# Fitting an antibody to an AlpA family regulator

The target's only cysteine sits in a short loop between helices, among hydrophobic side chains with arginines nearby. This patch belongs to an AlpA family transcriptional regulator from Burkholderiales, and the binder is an antibody Fv. All structures and binding outcomes here come from computer prediction, not measurement.

Target sequence: MATHTDTAARVDTAGIAAMLGCTRAHVTDRLTKRPDFPKPFINVSQKMRYWRLGDVQAFLQGKRGTR

Starting antibody: VH: QVQLVQSGAEVKKPGSSVKVSCKASGGGLLFHTVSWVRQAPGQGLEWMGGIILLVDMVNYAQKFQGRVTITADESTSTAYMELSSLRSEDTAVYYCARRGPLPHAPEFIDIWGQGTMVTVSS VL: DIQMTQSPSTLSASVGDRVTITCRASQSVSSLLAWYQQKPGKAPKLLIYKASSLQSGVPSRFSGSGSGTEFTLTISSLQPDDFATYYCQQYLGNRWTFGGGTKVEIK

The predicted pose of the binder on its target:
Amino acid sequence: MATHTDTAARVDTAGIAAMLGCTRAHVTDRLTKRPDFPKPFINVSQKMRYWRLGDVQAFLQGKRGTR
Amino acid sequence: QVQLVQSGAEVKKPGSSVKVSCKASGGGLLFHTVSWVRQAPGQGLEWMGGIILLVDMVNYAQKFQGRVTITADESTSTAYMELSSLRSEDTAVYYCARRGPLPHAPEFIDIWGQGTMVTVSS
Amino acid sequence: DIQMTQSPSTLSASVGDRVTITCRASQSVSSLLAWYQQKPGKAPKLLIYKASSLQSGVPSRFSGSGSGTEFTLTISSLQPDDFATYYCQQYLGNRWTFGGGTKVEIK
Repeated sequence: MATHTDTAARVDTAGIAAMLGCTRAHVTDRLTKRPDFPKPFINVSQKMRYWRLGDVQAFLQGKRGTR
Repeated sequence: QVQLVQSGAEVKKPGSSVKVSCKASGGGLLFHTVSWVRQAPGQGLEWMGGIILLVDMVNYAQKFQGRVTITADESTSTAYMELSSLRSEDTAVYYCARRGPLPHAPEFIDIWGQGTMVTVSS
Repeated sequence: DIQMTQSPSTLSASVGDRVTITCRASQSVSSLLAWYQQKPGKAPKLLIYKASSLQSGVPSRFSGSGSGTEFTLTISSLQPDDFATYYCQQYLGNRWTFGGGTKVEIK
């Protein structure tokens, strides 16, 4: 049973790369290094890092400006 | 409204380089893909390359590989295209175009700059 | 790179005509195809994206169809404002190609 680590709608670096239309390397080397990018909620290793999909989506939406 | 404002027309000699700027006003480029497209007089549209600003990923059309450099500055919301070793065949209007926002990139181009005429003559 | 072959290159038509323009890709682009209208001295204007989705503010007489390698732009009843050059553009992946264009002229 998940407490604060619900894995439903989660994304790894490959999933983020697919969302952005870029390579996994661009995600790992550039995007995740940004200070304003959300922290992963599961961070066991470079191969096992997961973000909440909603956090990534909010980051993208919060940086678009207002309607 | 968001507008893409490009730098002014240029007259260049063969063998030189040109650098065209494309500044977003009223919005940003960070969460967008910016493409550069040119059009010679009386000719069709030709994609030169593009950049995903958020991750600094650049792709070039094979025809222009080695002569074109595309960059961007996040802090000024400005993209740049530099074309080197200019020839008379490079005389064209150069457009920048911004695609719809991520994560839906790159589904379509949503706005275009006004175009920059570059004339290459001896 | 994916080649886009657009036909015809020039088309003469009268107001009220049904106009059909075709675009063929050298390999499948799925539905990742756009249509643009361009008038002299102006930047291109997006009409259709995802092969068949009408961009906001574009008249409903414009429609797009197709998937894979064959695509069609249709203007159901040509209006005076529609005399222009039309381009298809594939956007599969991060590499783009435009068709050669179709100039629609008044007969």

Numbering runs sequentially along each chain. Antibody residues are marked heavy or light, and unmarked residues belong to the target. Each design is compared with the template, meaning the best design so far.

At the start, heavy CDR-H2 covers C22, H26 and their neighbors, heavy F31 rests against F59 and L60, and CDR-H3 reaches M19 and L20.

## 1. Heavy F31W + A105P

Heavy F31W + A105P is predicted to bind worse than the starting antibody, which remains the template. The larger CDR-H1 ring still covers F59 and L60 but trades K63 for R64. Heavy 105 has no stable contact as either residue. Elsewhere, light N94 gains a hydrogen bond to the L20 backbone, while framework residue heavy E74 loses its salt bridge to R34. Tryptophan may be an awkward fit, though the proline could also be responsible.

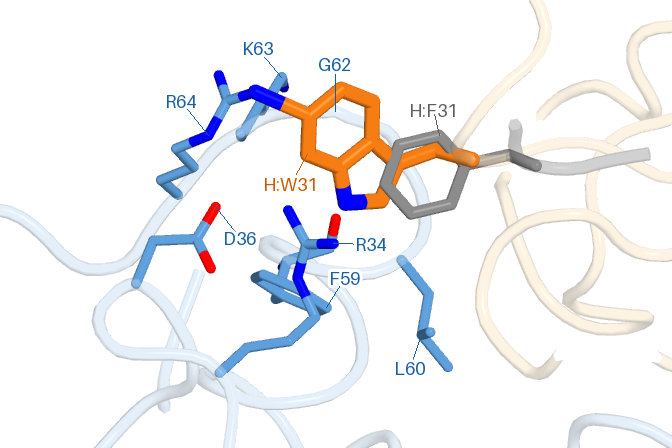
Heavy F31W near F59, L60, K63 and R64, with the old side chain gray, the new one orange and target residues blue. In every panel, a dashed line is a polar contact in that particular model; the text goes by what most predictions agree on, which may be fewer bonds.

## 2. Heavy H32Y + I52L + A105N

Predicted affinity is higher with heavy H32Y + I52L + A105N, and this becomes the template. Heavy Y32 lies against R64, where histidine had no lasting contact. Heavy L52 packs against L20, which isoleucine only grazed, and heavy N105 brushes Q61.

The pose shifts, with heavy L102 replacing heavy P103 against L60. Light N94 gains a hydrogen bond to the L20 backbone, and the heavy E74 salt bridge disappears. Aromatic rings pair well with arginine, and leucine branches farther from the backbone than isoleucine, so either new contact could help.

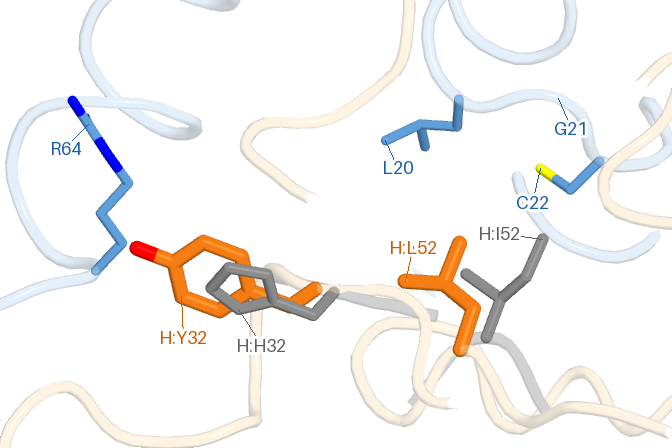
Heavy I52L and H32Y with target L20, G21, C22 and R64.

## 3. Heavy M57Q + H104P

The calculation disfavors heavy M57Q + H104P, so the template stays. In CDR-H2, glutamine keeps methionine's packing on C22 and H26 and adds hydrogen bonds to H26 and the T23 backbone. Heavy P104 meets Q57, L60 and Q61, where histidine had no steady partner. Heavy L30 and heavy E74 engage R34, but heavy L102 leaves L60.

The added contacts do not explain the loss. One possibility is that the hydrogen bonds fail to repay the cost of stripping water from a polar amide.

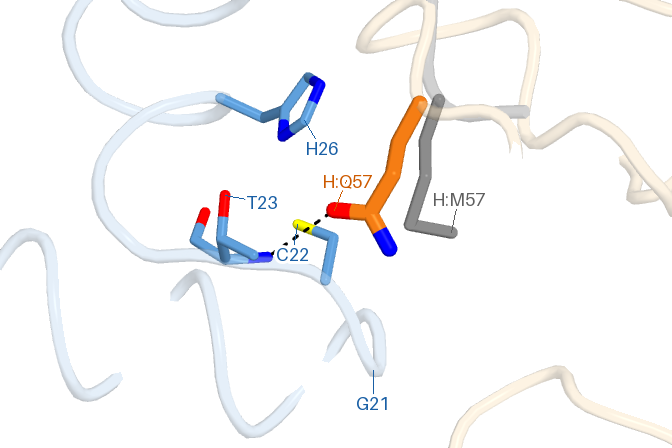
Heavy M57Q beside target C22, T23 and H26.

## 4. Heavy L30F + Y32V

Heavy L30F + Y32V gives a predicted loss and is dropped. Phenylalanine lies against R34 and R67, whereas leucine only skimmed R34. However, valine gives up the tyrosine's contact with R64, and heavy L54 loses R34. The new ring may be taking R34 at its neighbor's expense.

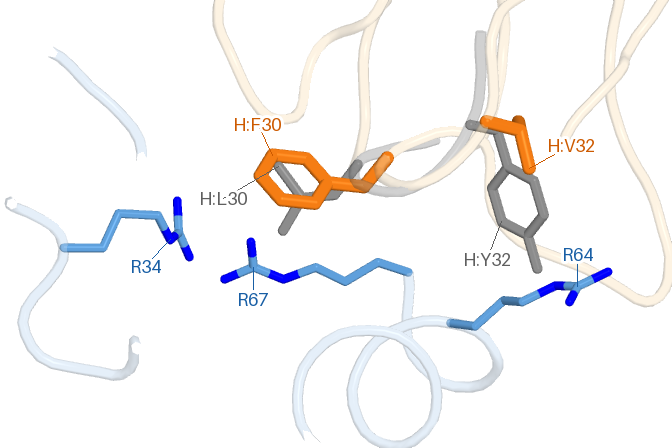
Heavy L30F + Y32V with target R34, R64 and R67.

## 5. Heavy L30Q + Y32R

By the score, heavy L30Q + Y32R is inferior, and the template is unchanged. Heavy Q30 turns a glancing contact with R34 into a hydrogen bond, while heavy R32 finds no stable partner. A positive charge is a poor match for R64. As in design 4, losing the tyrosine's contact is a plausible cause, though heavy 30 changes both times too.

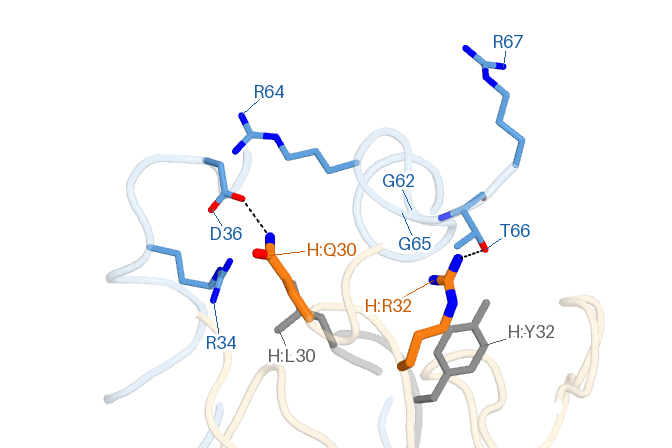
Heavy Y32R and L30Q near target R34, R64 and R67.

## 6. Heavy G27A + M57H

Heavy G27A + M57H is predicted to bind far worse and is set aside. Alanine loses the glycine's faint contact with R64. Histidine stays against C22 and H26 and adds a hydrogen bond to the G21 backbone.

The pose moves: heavy L102 reaches Q57, heavy V55 packs against R30 and bonds to it through its backbone, and heavy D56 stops packing there. Both polar replacements for heavy M57 have accompanied losses, suggesting that a flexible, nonpolar side chain suits this spot. Removing glycine may also strain CDR-H1.

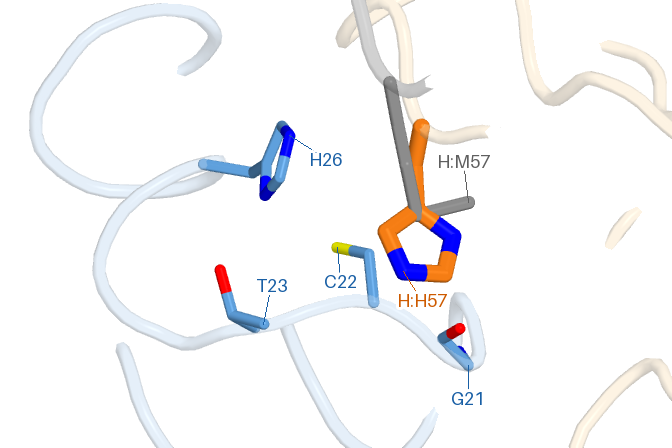
Heavy M57H beside target G21, C22 and H26.

## 7. Heavy L54Y + P101F

A large predicted loss follows heavy L54Y + P101F, so the template stands. In the template, heavy L54 sits among L31, R34 and F59, and heavy P101 touches R64. The variant cannot be placed reliably, leaving its contacts unknown. Tyrosine may crowd the leucine's niche, and replacing proline may loosen CDR-H3.

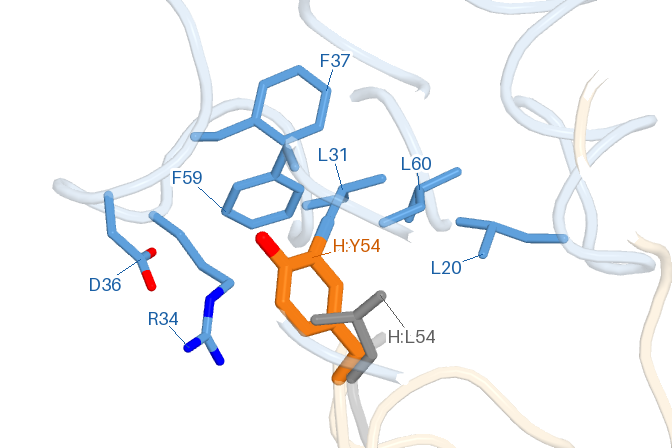
Heavy L54Y among target L31, R34 and F59.

## 8. Heavy Y32N + L54S + V55I

Predicted affinity is much lower for heavy Y32N + L54S + V55I, which is discarded. No dependable pose emerges. The substitutions remove the ring against R64, shrink the leucine beside L31 and F59, and enlarge the valine that touches C22, H26 and L31. Serine would probably leave hydrophobic surface uncovered, but its effect cannot be separated from the others.

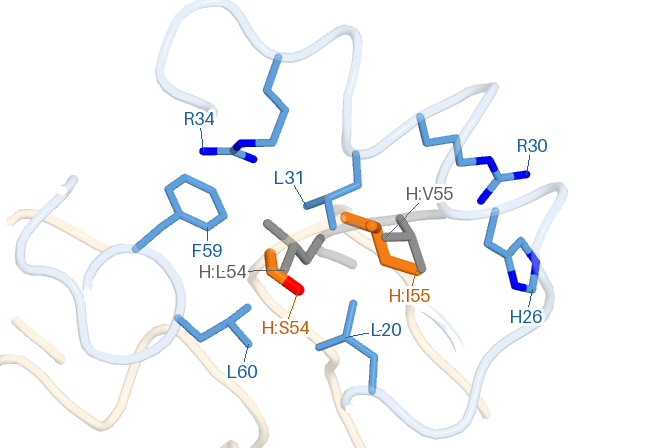
Heavy V55I and L54S near target H26, L31, R34 and F59.

## 9. Heavy V55L + H104I + light N94L

Heavy V55L + H104I + light N94L is strongly disfavored by the calculation and is not kept. Its placement is too uncertain to read. Heavy H104 had no steady contact to lose, but light N94, in CDR-L3, hydrogen-bonded to the backbone of L20 and G21, which a leucine side chain cannot do. The extra bulk at heavy 55 may add to the trouble.

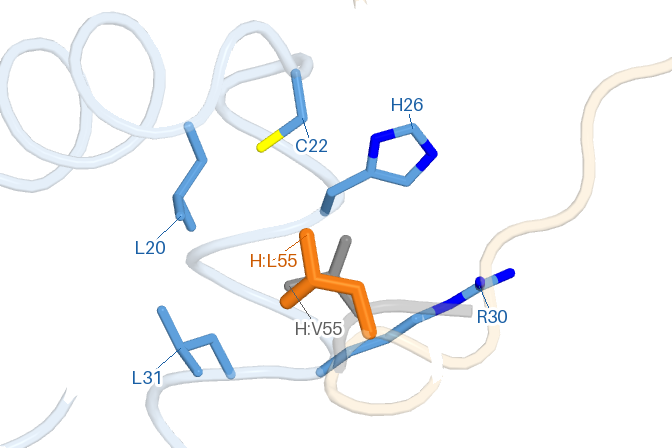
Heavy V55L near target C22, H26 and L31.

## 10. Heavy Y32S + V55P + P106E

With heavy Y32S + V55P + P106E, the antibody is predicted to bind much worse, and the template holds. Again the pose is unresolved. Serine lacks the ring that met R64, while heavy P106 had no stable contact. Proline is close to valine in size but constrains the backbone, so it could distort CDR-H2 where it meets C22, H26 and L31.

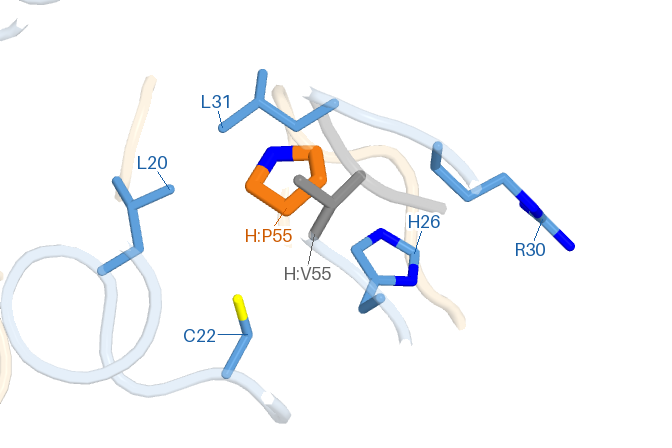
Heavy V55P near target C22, H26 and L31.

## 11. Heavy V55L + N105R

Heavy V55L + N105R is far inferior by the score and goes no further. Leucine keeps C22 and L31 and gains a backbone hydrogen bond to R30, but loses H26. Its neighbor heavy D56 no longer packs against R30. Heavy R105 lies against Q57, where asparagine had only brushed Q61.

These changes suggest that valine's compact shape helps seat the loop between H26 and R30, although the arginine may share the blame.

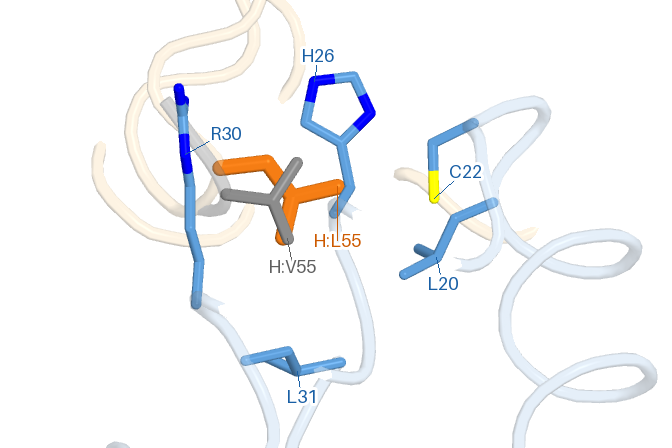
Heavy V55L with target C22, H26, R30 and L31.

## 12. Heavy L54F + P101R

The prediction for heavy L54F + P101R is a large loss, leaving the template in place. There is no trustworthy pose to inspect. Phenylalanine is hydrophobic like leucine, but may be the wrong shape for the space among L31, R34 and F59. Arginine at heavy 101 would also bring positive charge to where proline touched R64.

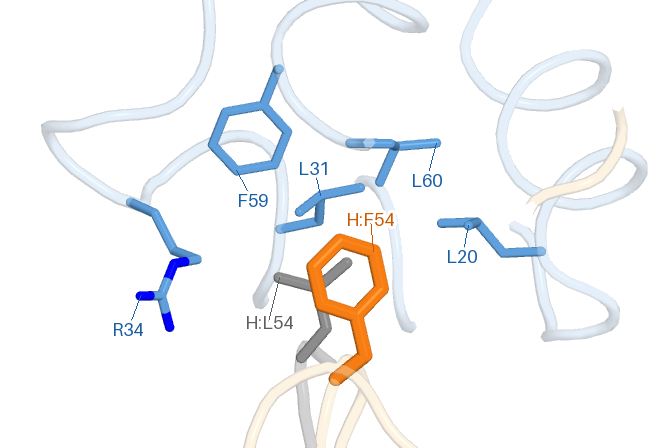
Heavy L54F among target L31, R34 and F59.

## 13. Heavy L54M + V55I + L102D

Heavy L54M + V55I + L102D has far lower predicted affinity and is rejected. Its pose is also uncertain. The CDR-H2 substitutions keep hydrophobic character but reshape the pair lying against L31, while aspartate replaces a leucine that covered L20 and L60. Either disturbance could matter, and this design alone cannot separate them.

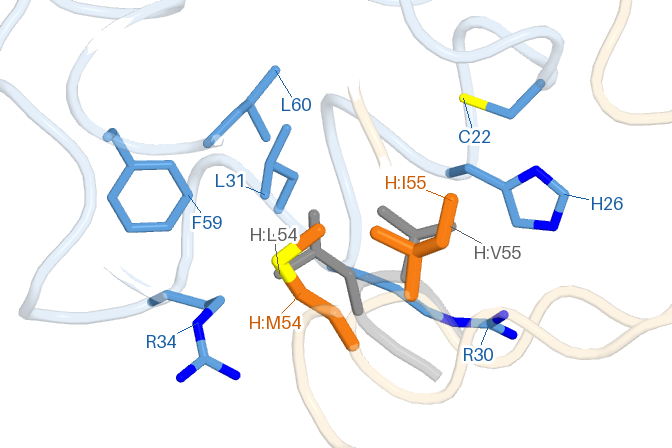
Heavy L54M + V55I near target C22, H26, L31 and F59.

## 14. Heavy H104P + P106Q

Heavy H104P + P106Q yields a predicted gain and becomes the template. Neither original CDR-H3 residue had a steady contact. Heavy P104 now packs against L20 and heavy P103 against M19, while heavy Q106 has no stable partner.

Moving a proline along the loop may shape it for this hydrophobic surface. Heavy H104P also appears in design 3, with different contacts and a predicted loss, so its value seems to depend on the accompanying substitution.

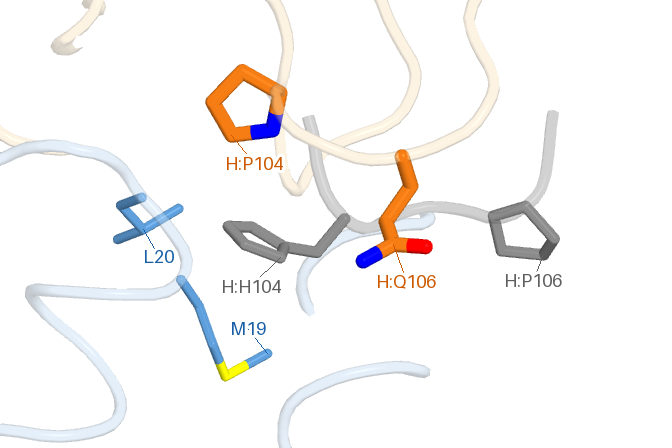
Heavy H104P + P106Q near target M19 and L20, with the old binder laid onto the new pose.

## 15. Heavy L102D + P103L

The calculation favors heavy L102D + P103L, making it the new template. Heavy 102 gives up packing on L20 and L60 and forms a backbone-to-backbone hydrogen bond with M19. Heavy L103 extends from proline's contact with M19 to cover Q57, L60 and Q61 as well.

The pose shifts, bringing heavy L52 and heavy L54 against L20 and heavy F31 against G62. Heavy V55 leaves L31, and heavy P104 leaves L20. The loop's leucine has effectively moved along by one position, which may make room for aspartate. Design 13 carries the same aspartate without that replacement leucine and with an altered CDR-H2.

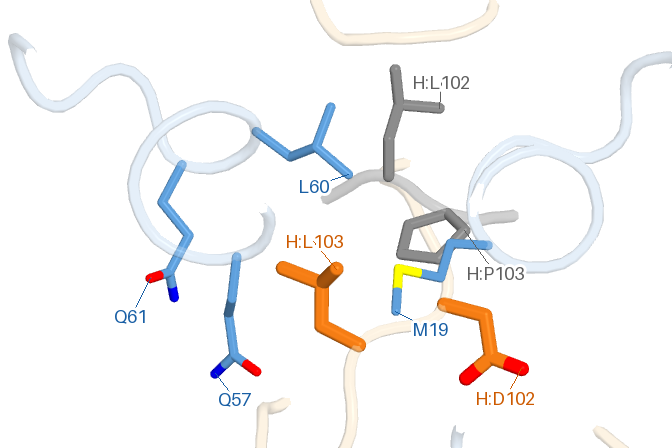
Heavy P103L and L102D near target M19, Q57, L60 and Q61, with the old binder laid onto the new pose.

## What the predictions favor

Design 15 is the best overall and is predicted to bind far better than the starting antibody. It carries heavy H32Y + I52L + L102D + P103L + H104P + A105N + P106Q.

Final antibody: VH: QVQLVQSGAEVKKPGSSVKVSCKASGGGLLFYTVSWVRQAPGQGLEWMGGILLLVDMVNYAQKFQGRVTITADESTSTAYMELSSLRSEDTAVYYCARRGPDLPNQEFIDIWGQGTMVTVSS VL: DIQMTQSPSTLSASVGDRVTITCRASQSVSSLLAWYQQKPGKAPKLLIYKASSLQSGVPSRFSGSGSGTEFTLTISSLQPDDFATYYCQQYLGNRWTFGGGTKVEIK

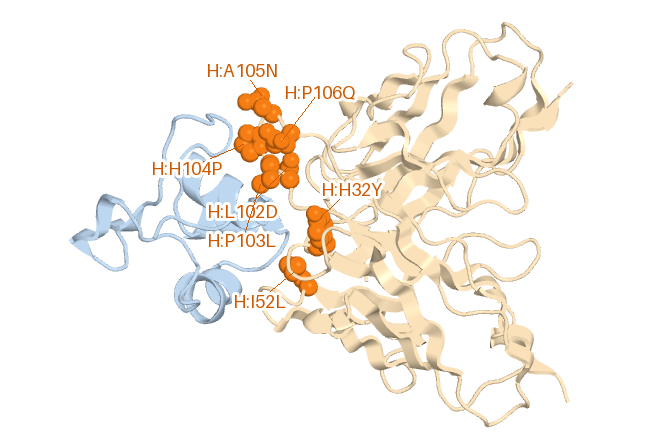
The final complex, with the target pale blue, the binder pale orange and side chains that differ from the start as orange spheres.

The final interface is modelled with confidence, and the predictions favor a closely fitted hydrophobic center. Heavy L52 covers L20, and heavy L54 sits among L20, L31, R34 and F59. Compact heavy V55 and flexible heavy M57 lie against C22 and H26, while aromatic heavy F31 covers F59 and L60. In CDR-H3, heavy L103 spans M19 and L60, flanked by heavy P101 against L60 and heavy P104 against L53.

Polar groups complete the fit. Acidic heavy D56 forms a salt bridge with R30, and the amide of light N94 bonds to the backbone of L20 and G21. In this model the heavy D102 backbone bonds to M19, the heavy P104 backbone to Q57, and heavy Q106 to Q61. Tyrosine is the favored residue at heavy 32, although its R64 contact is absent from the final interface.

The predictions argue against reshaping heavy L54 or V55, putting polar residues at heavy 57, or introducing arginine near R64. Because the substitutions always come in groups, these are patterns rather than isolated effects. For this target, the calculations favor preserving the snug CDR-H2 fit and refining CDR-H3 beside it, rather than simply adding bulk or hydrogen bonds.